# Editing a minibinder against a Thermobifida fusca monooxygenase

A proline, set in a loop alongside a histidine, a phenylalanine, an aspartate and a leucine, was the most distinctive residue of this site. The target was a monooxygenase from Thermobifida fusca, possibly a single domain of it, and the binder was an 88-residue minibinder.

Target sequence: MGDDEEEYHGTVTAVFDETEVTVTAHLAGHFDPLSGEYRWTGRLVADPELDRLFRQGQRAVLLRTPEGYAGKGELVEVNVWGGYRVRGRGRPPFAVPELSAEEI

Starting binder: SSPLEEKLKRIKEEAKNMNLEEVKEFLRKKGYRFYAKKYTVNEEEWEEMVRNAKRGKPPSQWFFIRRPYIDKDGRTRYRVIYVSFYRR

In silico complex, binder last:
Amino acid sequence: MGDDEEEYHGTVTAVFDETEVTVTAHLAGHFDPLSGEYRWTGRLVADPELDRLFRQGQRAVLLRTPEGYAGKGELVEVNVWGGYRVRGRGRPPFAVPELSAEEI
Amino acid sequence: SSPLEEKLKRIKEEAKNMNLEEVKEFLRKKGYRFYAKKYTVNEEEWEEMVRNAKRGKPPSQWFFIRRPYIDKDGRTRYRVIYVSFYRR
């Protein structure tokens, strides 16, 4: 089992080719030593526009957070609550914390 | 060695015989945010994991717990726990 804590819970702007959808997102990420890339995943809370776009075949999405971060991802599947699982590689749409020497 | 390196060394030593769930509880009790995952890898994958972790950006504090075993074909493989942790 991976992490059970969220890195981000809040509003995102989900940007598709021709439209944007503002939704609530629950996101988390980690560095993956096998691939050497940061990976992130999460879910977007159910939204009628997301459902329409997914049914139309839209998968590629850019997530932007109010803090100014952005990450490229894809919609993977609908969950049992009507929302959408999303995942991405590389820079996530949220800040990644760092442990400093002062924490000793 | 630096104070940070000594802290990492102590955490790694304390965790070296733990399984995945024990590592998670150990880090949780110490108040860290963390990510921990098990892998089963061959030698080449193990070496790649180490290279990637050393070059990864931005790295939190991290370590591996590695346990070798011999598979059905007589080849050395590893059960690895990757641990990444940081302050809340």
């Amino acid at each position: 089992m991976g992490d059970d804590e969220e890195e981000y819970h809040g509003t995102v702007t989900a940007v598709f080719d021709e439209t944007e959808v503002t939704v609530t997102a629950h996101l988390a990420g980690h560095f993956d030593p096998l691939s050497g890339e940061y990976r992130w995943t999460g879910r977007l809370v159910a939204d009628p526009e997301l459902d329409r776009l997914f049914r139309q075949g839209q998968r590629a999405v850019l997530l932007r957070t109010p803090e100014g971060y952005a990450g490229k991802g894809e919609l993977v599947e609908v969950n049992v609550w009507g929302g959408y699982r999303v995942r991405g590689r590389g820079r996530p749409p949220f800040a990644v914390p760092e442990l400093s020497a002062e924490e000793i | 060695s630096s104070p940070l390196e000594e802290k990492l060394k102590r955490i790694k030593e304390e965790a070296k015989n733990m399984n995945l769930e024990e590592v998670k509880e150990f880090l949780r009790k110490k108040g860290y945010r963390f990510y921990a995952k098990k892998y089963t890898v061959n030698e080449e994958e193990w070496e790649e994991m180490v290279r990637n972790a050393k070059r990864g950006k931005p790295p939190s504090q991290w370590f591996f717990i590695r346990r070798p075993y011999i598979d059905k074909d007589g080849r050395t493989r590893y059960r690895v726990i990757y641990v990444s942790f940081y302050r809340r």

Nothing here was measured in an experiment; every structure and binding outcome is a prediction.

In the starting model, binder residues Tyr39, Met49, Asn52, Phe64 and Tyr82 gathered around that proline, target Pro33. The binder also reached the target's acidic N-terminal stretch and its C-terminal segment, from Val96 to Ile104. Each trial was made on, and compared with, the best design so far, called the parent sequence.

## Trial 1: A36L

A36L left predicted binding about the same, and the parent sequence was kept. Binder Ala36, in the first strand, had only grazed target Asp3, and leucine did no more than brush target Met1 and Gly2. New contacts elsewhere, with target Ala101 and Ile104, brought no evident benefit.

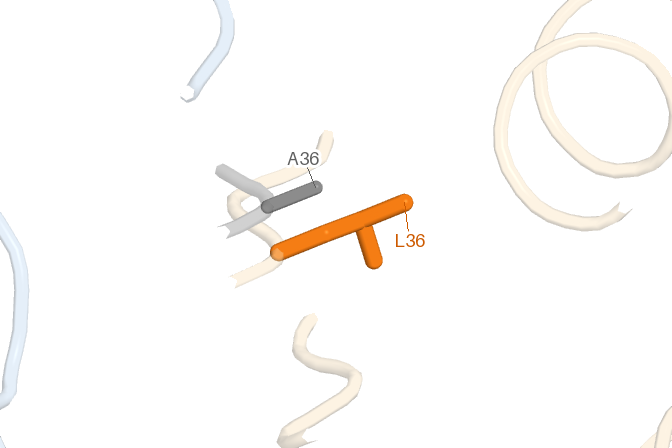
A36L, with the old side chain in gray and the new one in orange; target residues, blue in the close-ups, are too distant to be drawn here. Each close-up shows one of several predicted models, with close polar atoms joined by dashes; the text counts only contacts that most of the models share.

## Trial 2: L20M and F64W

With L20M and F64W, the design ranked worse. Binder position 20, in the second helix, had no lasting target contact with either side chain. In the second strand, Trp64 lay against target Pro33 as phenylalanine had, but binder Asn52 lost its packing on that proline. The larger ring may have crowded its neighbors, though neither edit was tested alone.

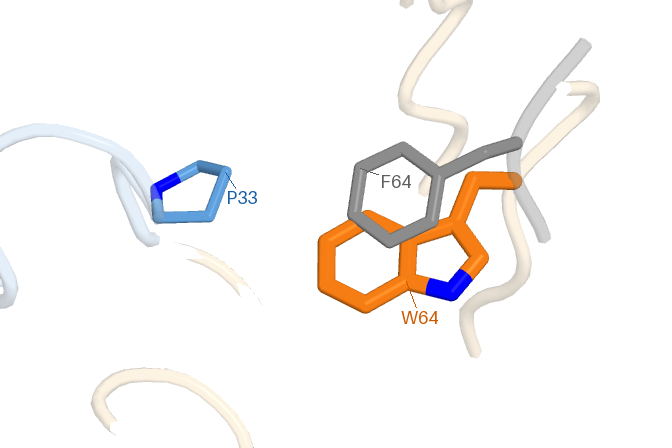
F64W beside target Pro33.

## Trial 3: Y82N, F85V and R87D

Y82N, F85V and R87D sharply decreased predicted affinity, and the binder could not be placed reliably. In the parent sequence, Tyr82 of the third strand rested against target Phe31 and Pro33, Phe85 grazed target Leu99, and the loop residue Arg87 formed a salt bridge with target Glu103. Removing aromatic surface and putting an acid near a glutamate were both plausible causes.

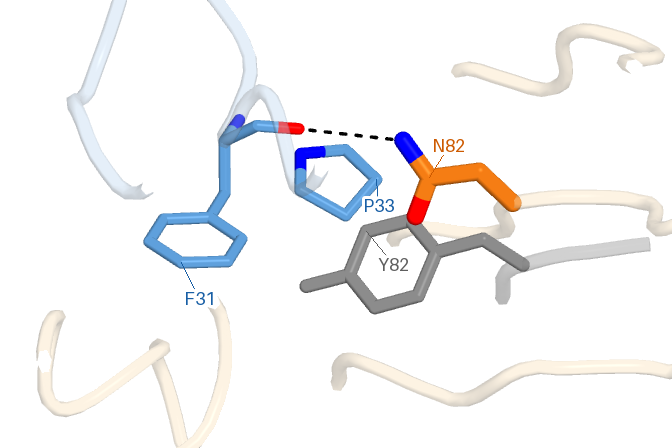
Y82N with target Phe31 and Pro33.

## Trial 4: L20F, F85W and R87F

The combination of L20F, F85W and R87F ranked about level with the parent sequence and was not adopted. Binder Phe20 stayed out of the interface, Trp85 still only skimmed target Leu99, and Phe87 gave up the salt bridge to target Glu103. The pose shifted, with binder Glu45 meeting target Leu34 and binder Tyr86 losing its hydrogen bond to target Glu7. The salt bridge thus appeared dispensable in this setting.

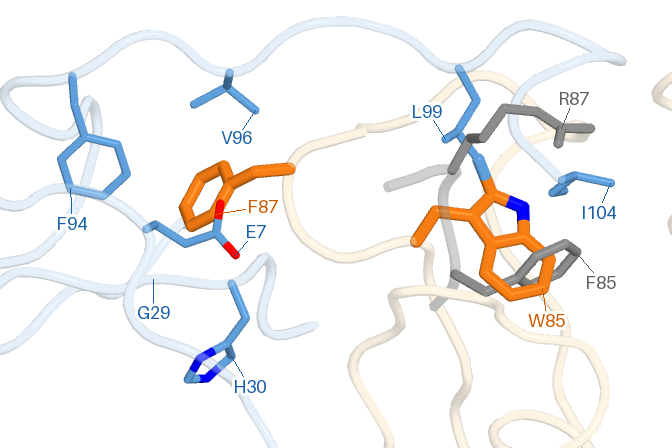
R87F and F85W, with the old binder laid onto the new pose, among target residues including Glu7, His30, Leu99 and Ile104.

## Trial 5: Y82P and F85N

Computed binding went down steeply with Y82P and F85N, and no dependable pose emerged. Both edits took rings from the binder's third strand, including the one covering target Phe31 and Pro33. Proline also lacks the backbone amide hydrogen used in strand pairing, so the sheet itself may have suffered.

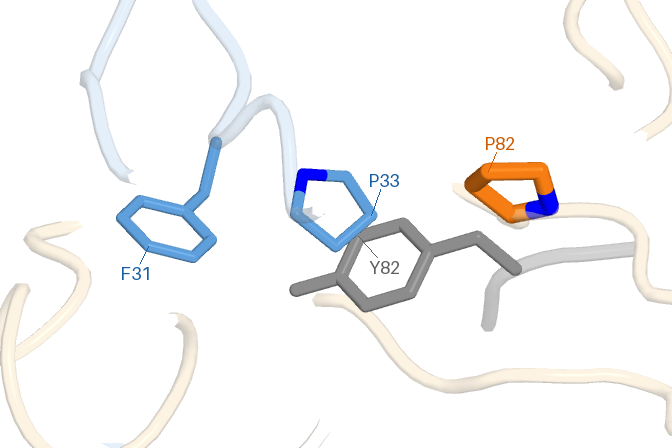
Y82P next to target Phe31 and Pro33.

## Trial 6: K7M and Y82V

K7M with Y82V made a far poorer predicted binder, whose position on the target was uncertain. Lys7, in the binder's first helix, had leaned on target Ile104. Valine suits a strand well, so this result hinted that position 82 needed the reach of its ring too, although K7M may have contributed.

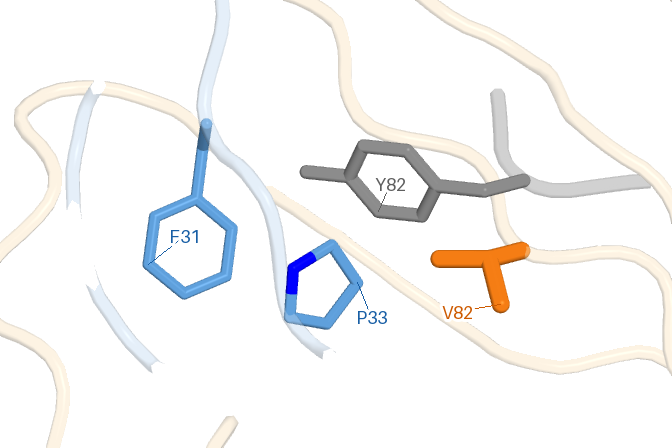
Y82V shown with target Phe31 and Pro33.

## Trial 7: R33Q, F34H and Y82R

The variant carrying R33Q, F34H and Y82R underperformed in silico by a wide margin and gave no trustworthy complex. Binder Arg33, in a loop, had formed salt bridges with target Glu5 and Glu7, which neutral glutamine could not reproduce. Binder Phe34 had only brushed target Asp3. Arginine at binder position 82 put a charge where a ring had met nonpolar target side chains, another likely cost.

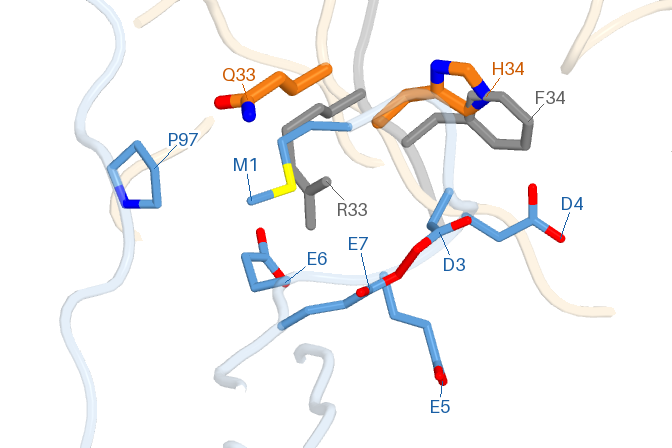
R33Q and F34H near target residues including Asp3, Glu5 and Glu7.

## Trial 8: L20V, A53K and Y86W

Predicted affinity held roughly steady after L20V, A53K and Y86W, so the starting design remained the parent sequence. Binder Val20 made no stable target contact, and Lys53, in the third helix, lost alanine's faint touch on target Phe31. Binder Trp86 stayed against target Pro97 and exchanged a hydrogen bond to target Glu7 for packing. Gains and losses here and elsewhere may have canceled.

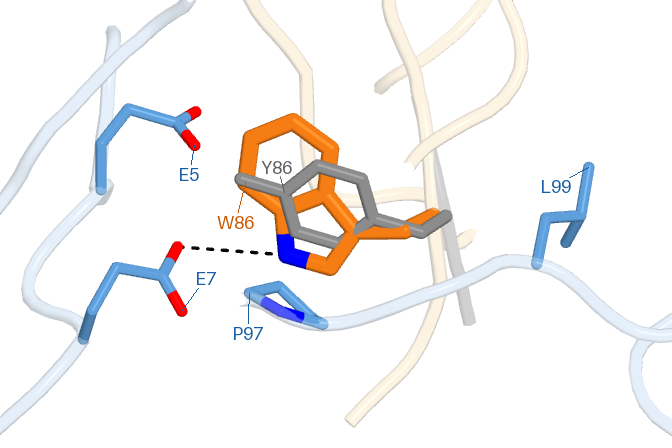
Y86W with target Glu5, Glu7, Pro97 and Leu99.

## Trial 9: P58Y and R87P

P58Y and R87P increased predicted affinity, and both loop edits entered the parent sequence. Binder Pro58 had touched only target Val96, whereas tyrosine also reached target Tyr38 and Pro92. Binder Pro87 gave up the salt bridge but lay along target Pro97, Glu98, Leu99 and Glu103. An aromatic ring suits such a largely nonpolar patch, and proline may have steadied its loop, but the two contributions could not be separated.

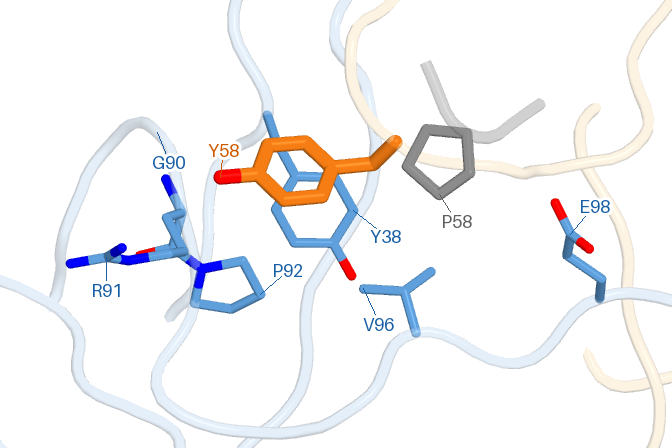
P58Y among target residues including Tyr38, Pro92 and Val96.

## Trial 10: A53V

On its own, A53V gave a better predicted binder and was carried forward. Where alanine had scarcely reached target Phe31, valine nestled against both Phe31 and Pro33. Its extra methyl groups probably filled a nonpolar gap that the long, charged lysine of trial 8 had not suited. Farther away, binder Lys7 met target Ala101, binder Phe85 met target Ile104, and binder Arg88 formed a backbone hydrogen bond with target Glu103.

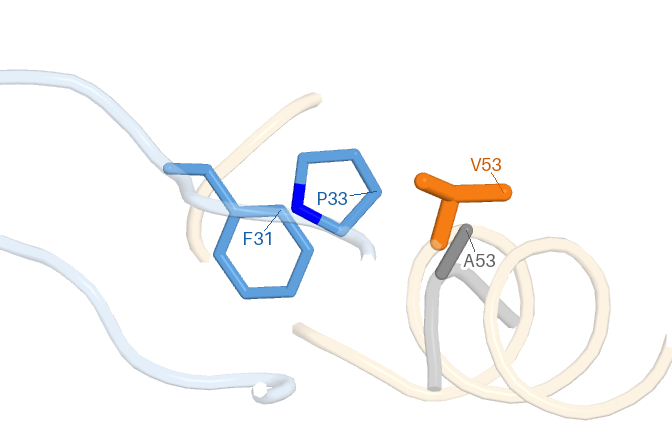
A53V beside target Phe31 and Pro33.

## Trial 11: Y35N, Y82Q and F85W

Together, Y35N, Y82Q and F85W ranked far worse, leaving no reliable model of the complex. Binder Tyr35, in the first strand, had both packed against and hydrogen-bonded to target His30, while Tyr82 had covered target Pro33 and Phe85 had touched target Ile104. Since F85W had been tolerated in trial 4, the lost tyrosines were the likelier cause.

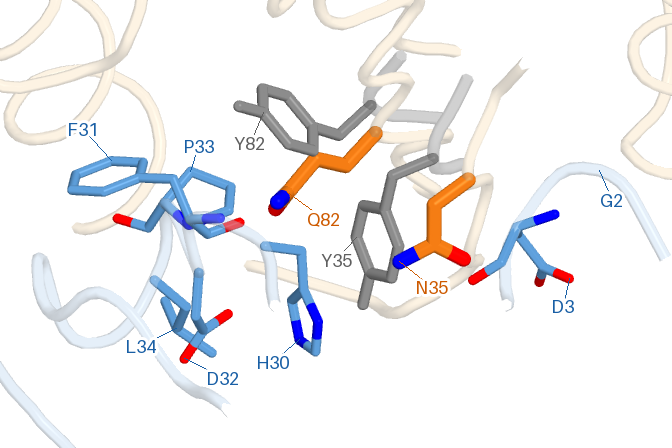
Y35N and Y82Q, with the variant laid onto the earlier design's pose, near target residues including His30, Phe31 and Pro33.

## Trial 12: Y35H, K54R and Q61G

Computed binding went up with Y35H, K54R and Q61G, and all three joined the parent sequence. Binder His35 kept a ring against target His30 without tyrosine's hydrogen bond, and position 54 in the third helix stayed out of steady contact. In the second strand, Gly61 lost glutamine's hydrogen bond to the backbone of target Leu99 and most of its packing there, while binder Leu4 gained contact with that leucine. These contacts did not readily explain the improvement.

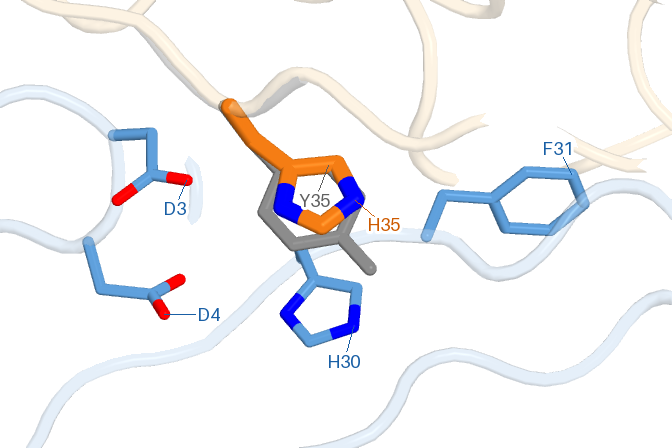
Y35H with target Asp3, Asp4, His30 and Phe31.

## Trial 13: P3G, H35K and Y82F

A large decrease in predicted affinity followed P3G, H35K and Y82F. Binder Gly3, like proline, hardly reached target Ala101. Binder Lys35 lay against target Asp3 and His30 and hydrogen-bonded to the backbone of Asp3 and Glu5, while binder Phe82 covered target Phe31 and Pro33.

The local contacts looked reasonable, but binder Leu4, Asn52 and Tyr58 parted from target Ser100, Phe31 and Pro92, respectively. The missing hydroxyl at position 82 or the missing ring at position 35 might have mattered, though neither was isolated.

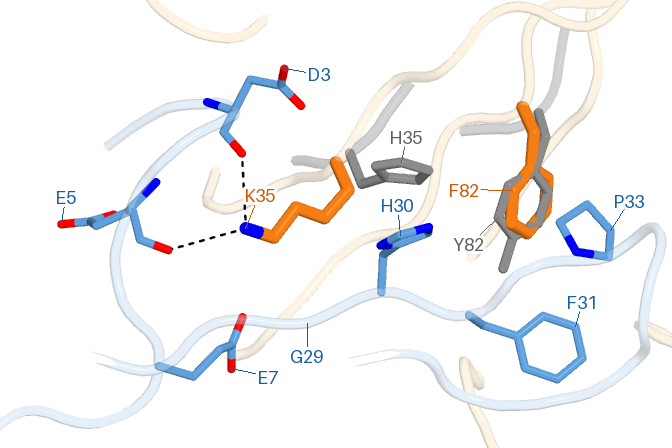
H35K and Y82F among target residues including Asp3, Glu5, His30, Phe31 and Pro33.

## Trial 14: E45I

E45I underperformed the parent sequence in silico. Binder Glu45, in the third helix, had rested on target Leu34, which isoleucine only grazed despite being more hydrophobic. Although some contacts appeared elsewhere, hydrogen bonds from binder Tyr39 to target Asp32 and from binder Ser60 to target Leu99 disappeared. Glutamate's longer reach may have suited this spot better.

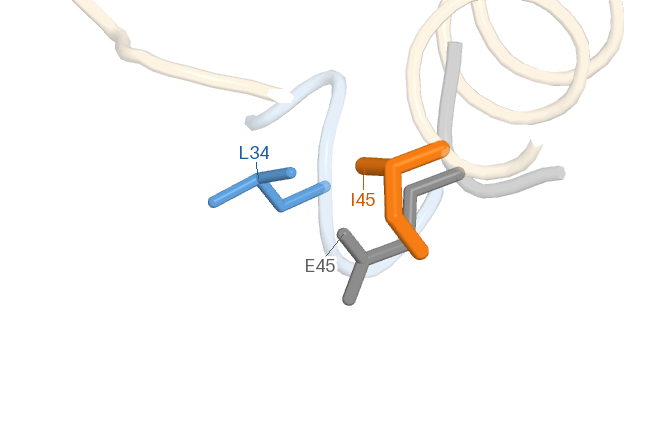
E45I next to target Leu34.

## Trial 15: Y86L

Y86L made little difference to computed binding and was not retained. Leucine lost tyrosine's hydrogen bond to the backbone of target Gly29 but lay against target Glu5 and Glu7, while binder Arg33 lost its salt bridge to Glu7. Together with the tryptophan of trial 8, this suggested that the loop position accepted various bulky side chains.

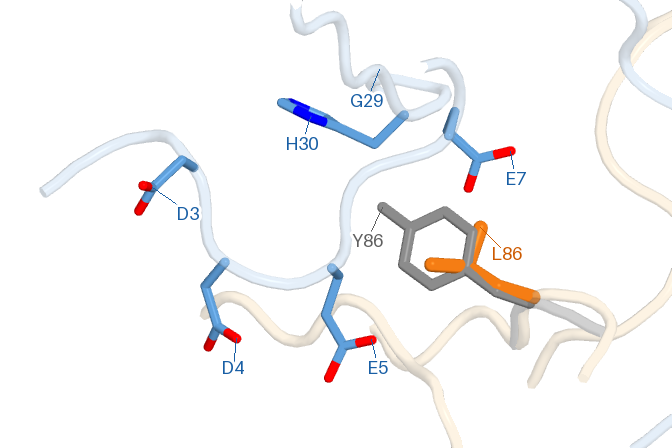
Y86L near target residues including Glu5, Glu7 and Gly29.

## Trial 16: P87A

With P87A, the ranking was essentially unchanged, and the parent sequence stood. Binder Pro87 had by now been resting on target Leu99, and alanine touched target Pro97 instead. The proline ring therefore seemed unnecessary, pointing tentatively toward Tyr58 as a source of the gain in trial 9.

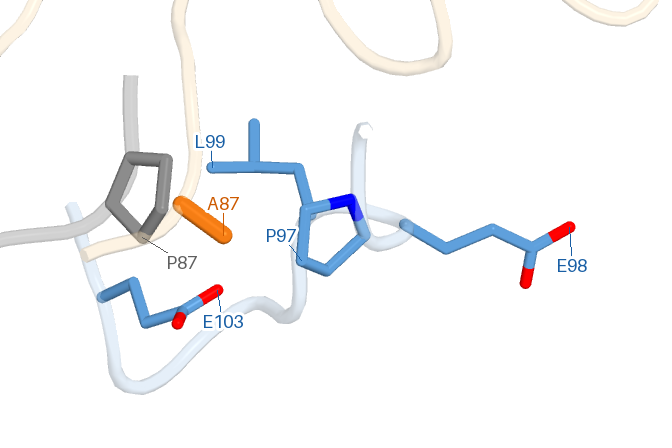
P87A with target Pro97, Glu98, Leu99 and Glu103.

## The design with Y35H, A53V, K54R, P58Y, Q61G and R87P

The best design came from trial 12 and included the edits of trials 9 and 10. It ranked far better than the start, and its interface was predicted with confidence.

Final binder: SSPLEEKLKRIKEEAKNMNLEEVKEFLRKKGYRFHAKKYTVNEEEWEEMVRNVRRGKYPSGWFFIRRPYIDKDGRTRYRVIYVSFYPR

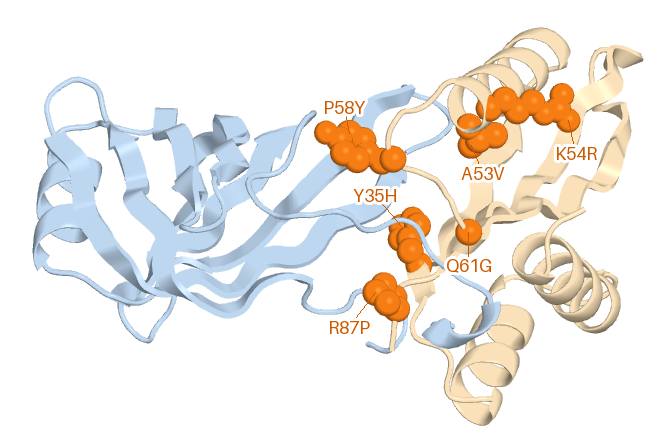
The whole final complex, with the target in pale blue, the binder in pale orange and side chains that differ from the start as orange spheres.

## What the predictions favored

The predictions favored a snug, largely nonpolar cradle for target Phe31, Pro33 and Leu34, built from binder Tyr39, Glu45, Met49, Asn52, Val53, Phe64 and Tyr82. A small branched hydrophobe at position 53 was the only improvement traced to a single edit. Tyrosine was the safest choice at position 82, since every variant lacking it ranked far worse, though each carried other edits too.

Around this core, the preferred binders had a ring at position 35 against target His30 and an aromatic side chain at position 58 reaching target Tyr38, Pro92 and Val96. They kept Arg33 facing the target's acidic stretch, and Leu4 and Lys7 against its C-terminal helix. Binder positions 20, 36, 86 and 87 tolerated some variety.

Added bulk or hydrophobicity was not enough by itself. The predictions argued against isoleucine at binder position 45 and, less directly, against tryptophan at 64, removing the ring at 35 or replacing the tyrosine at 82.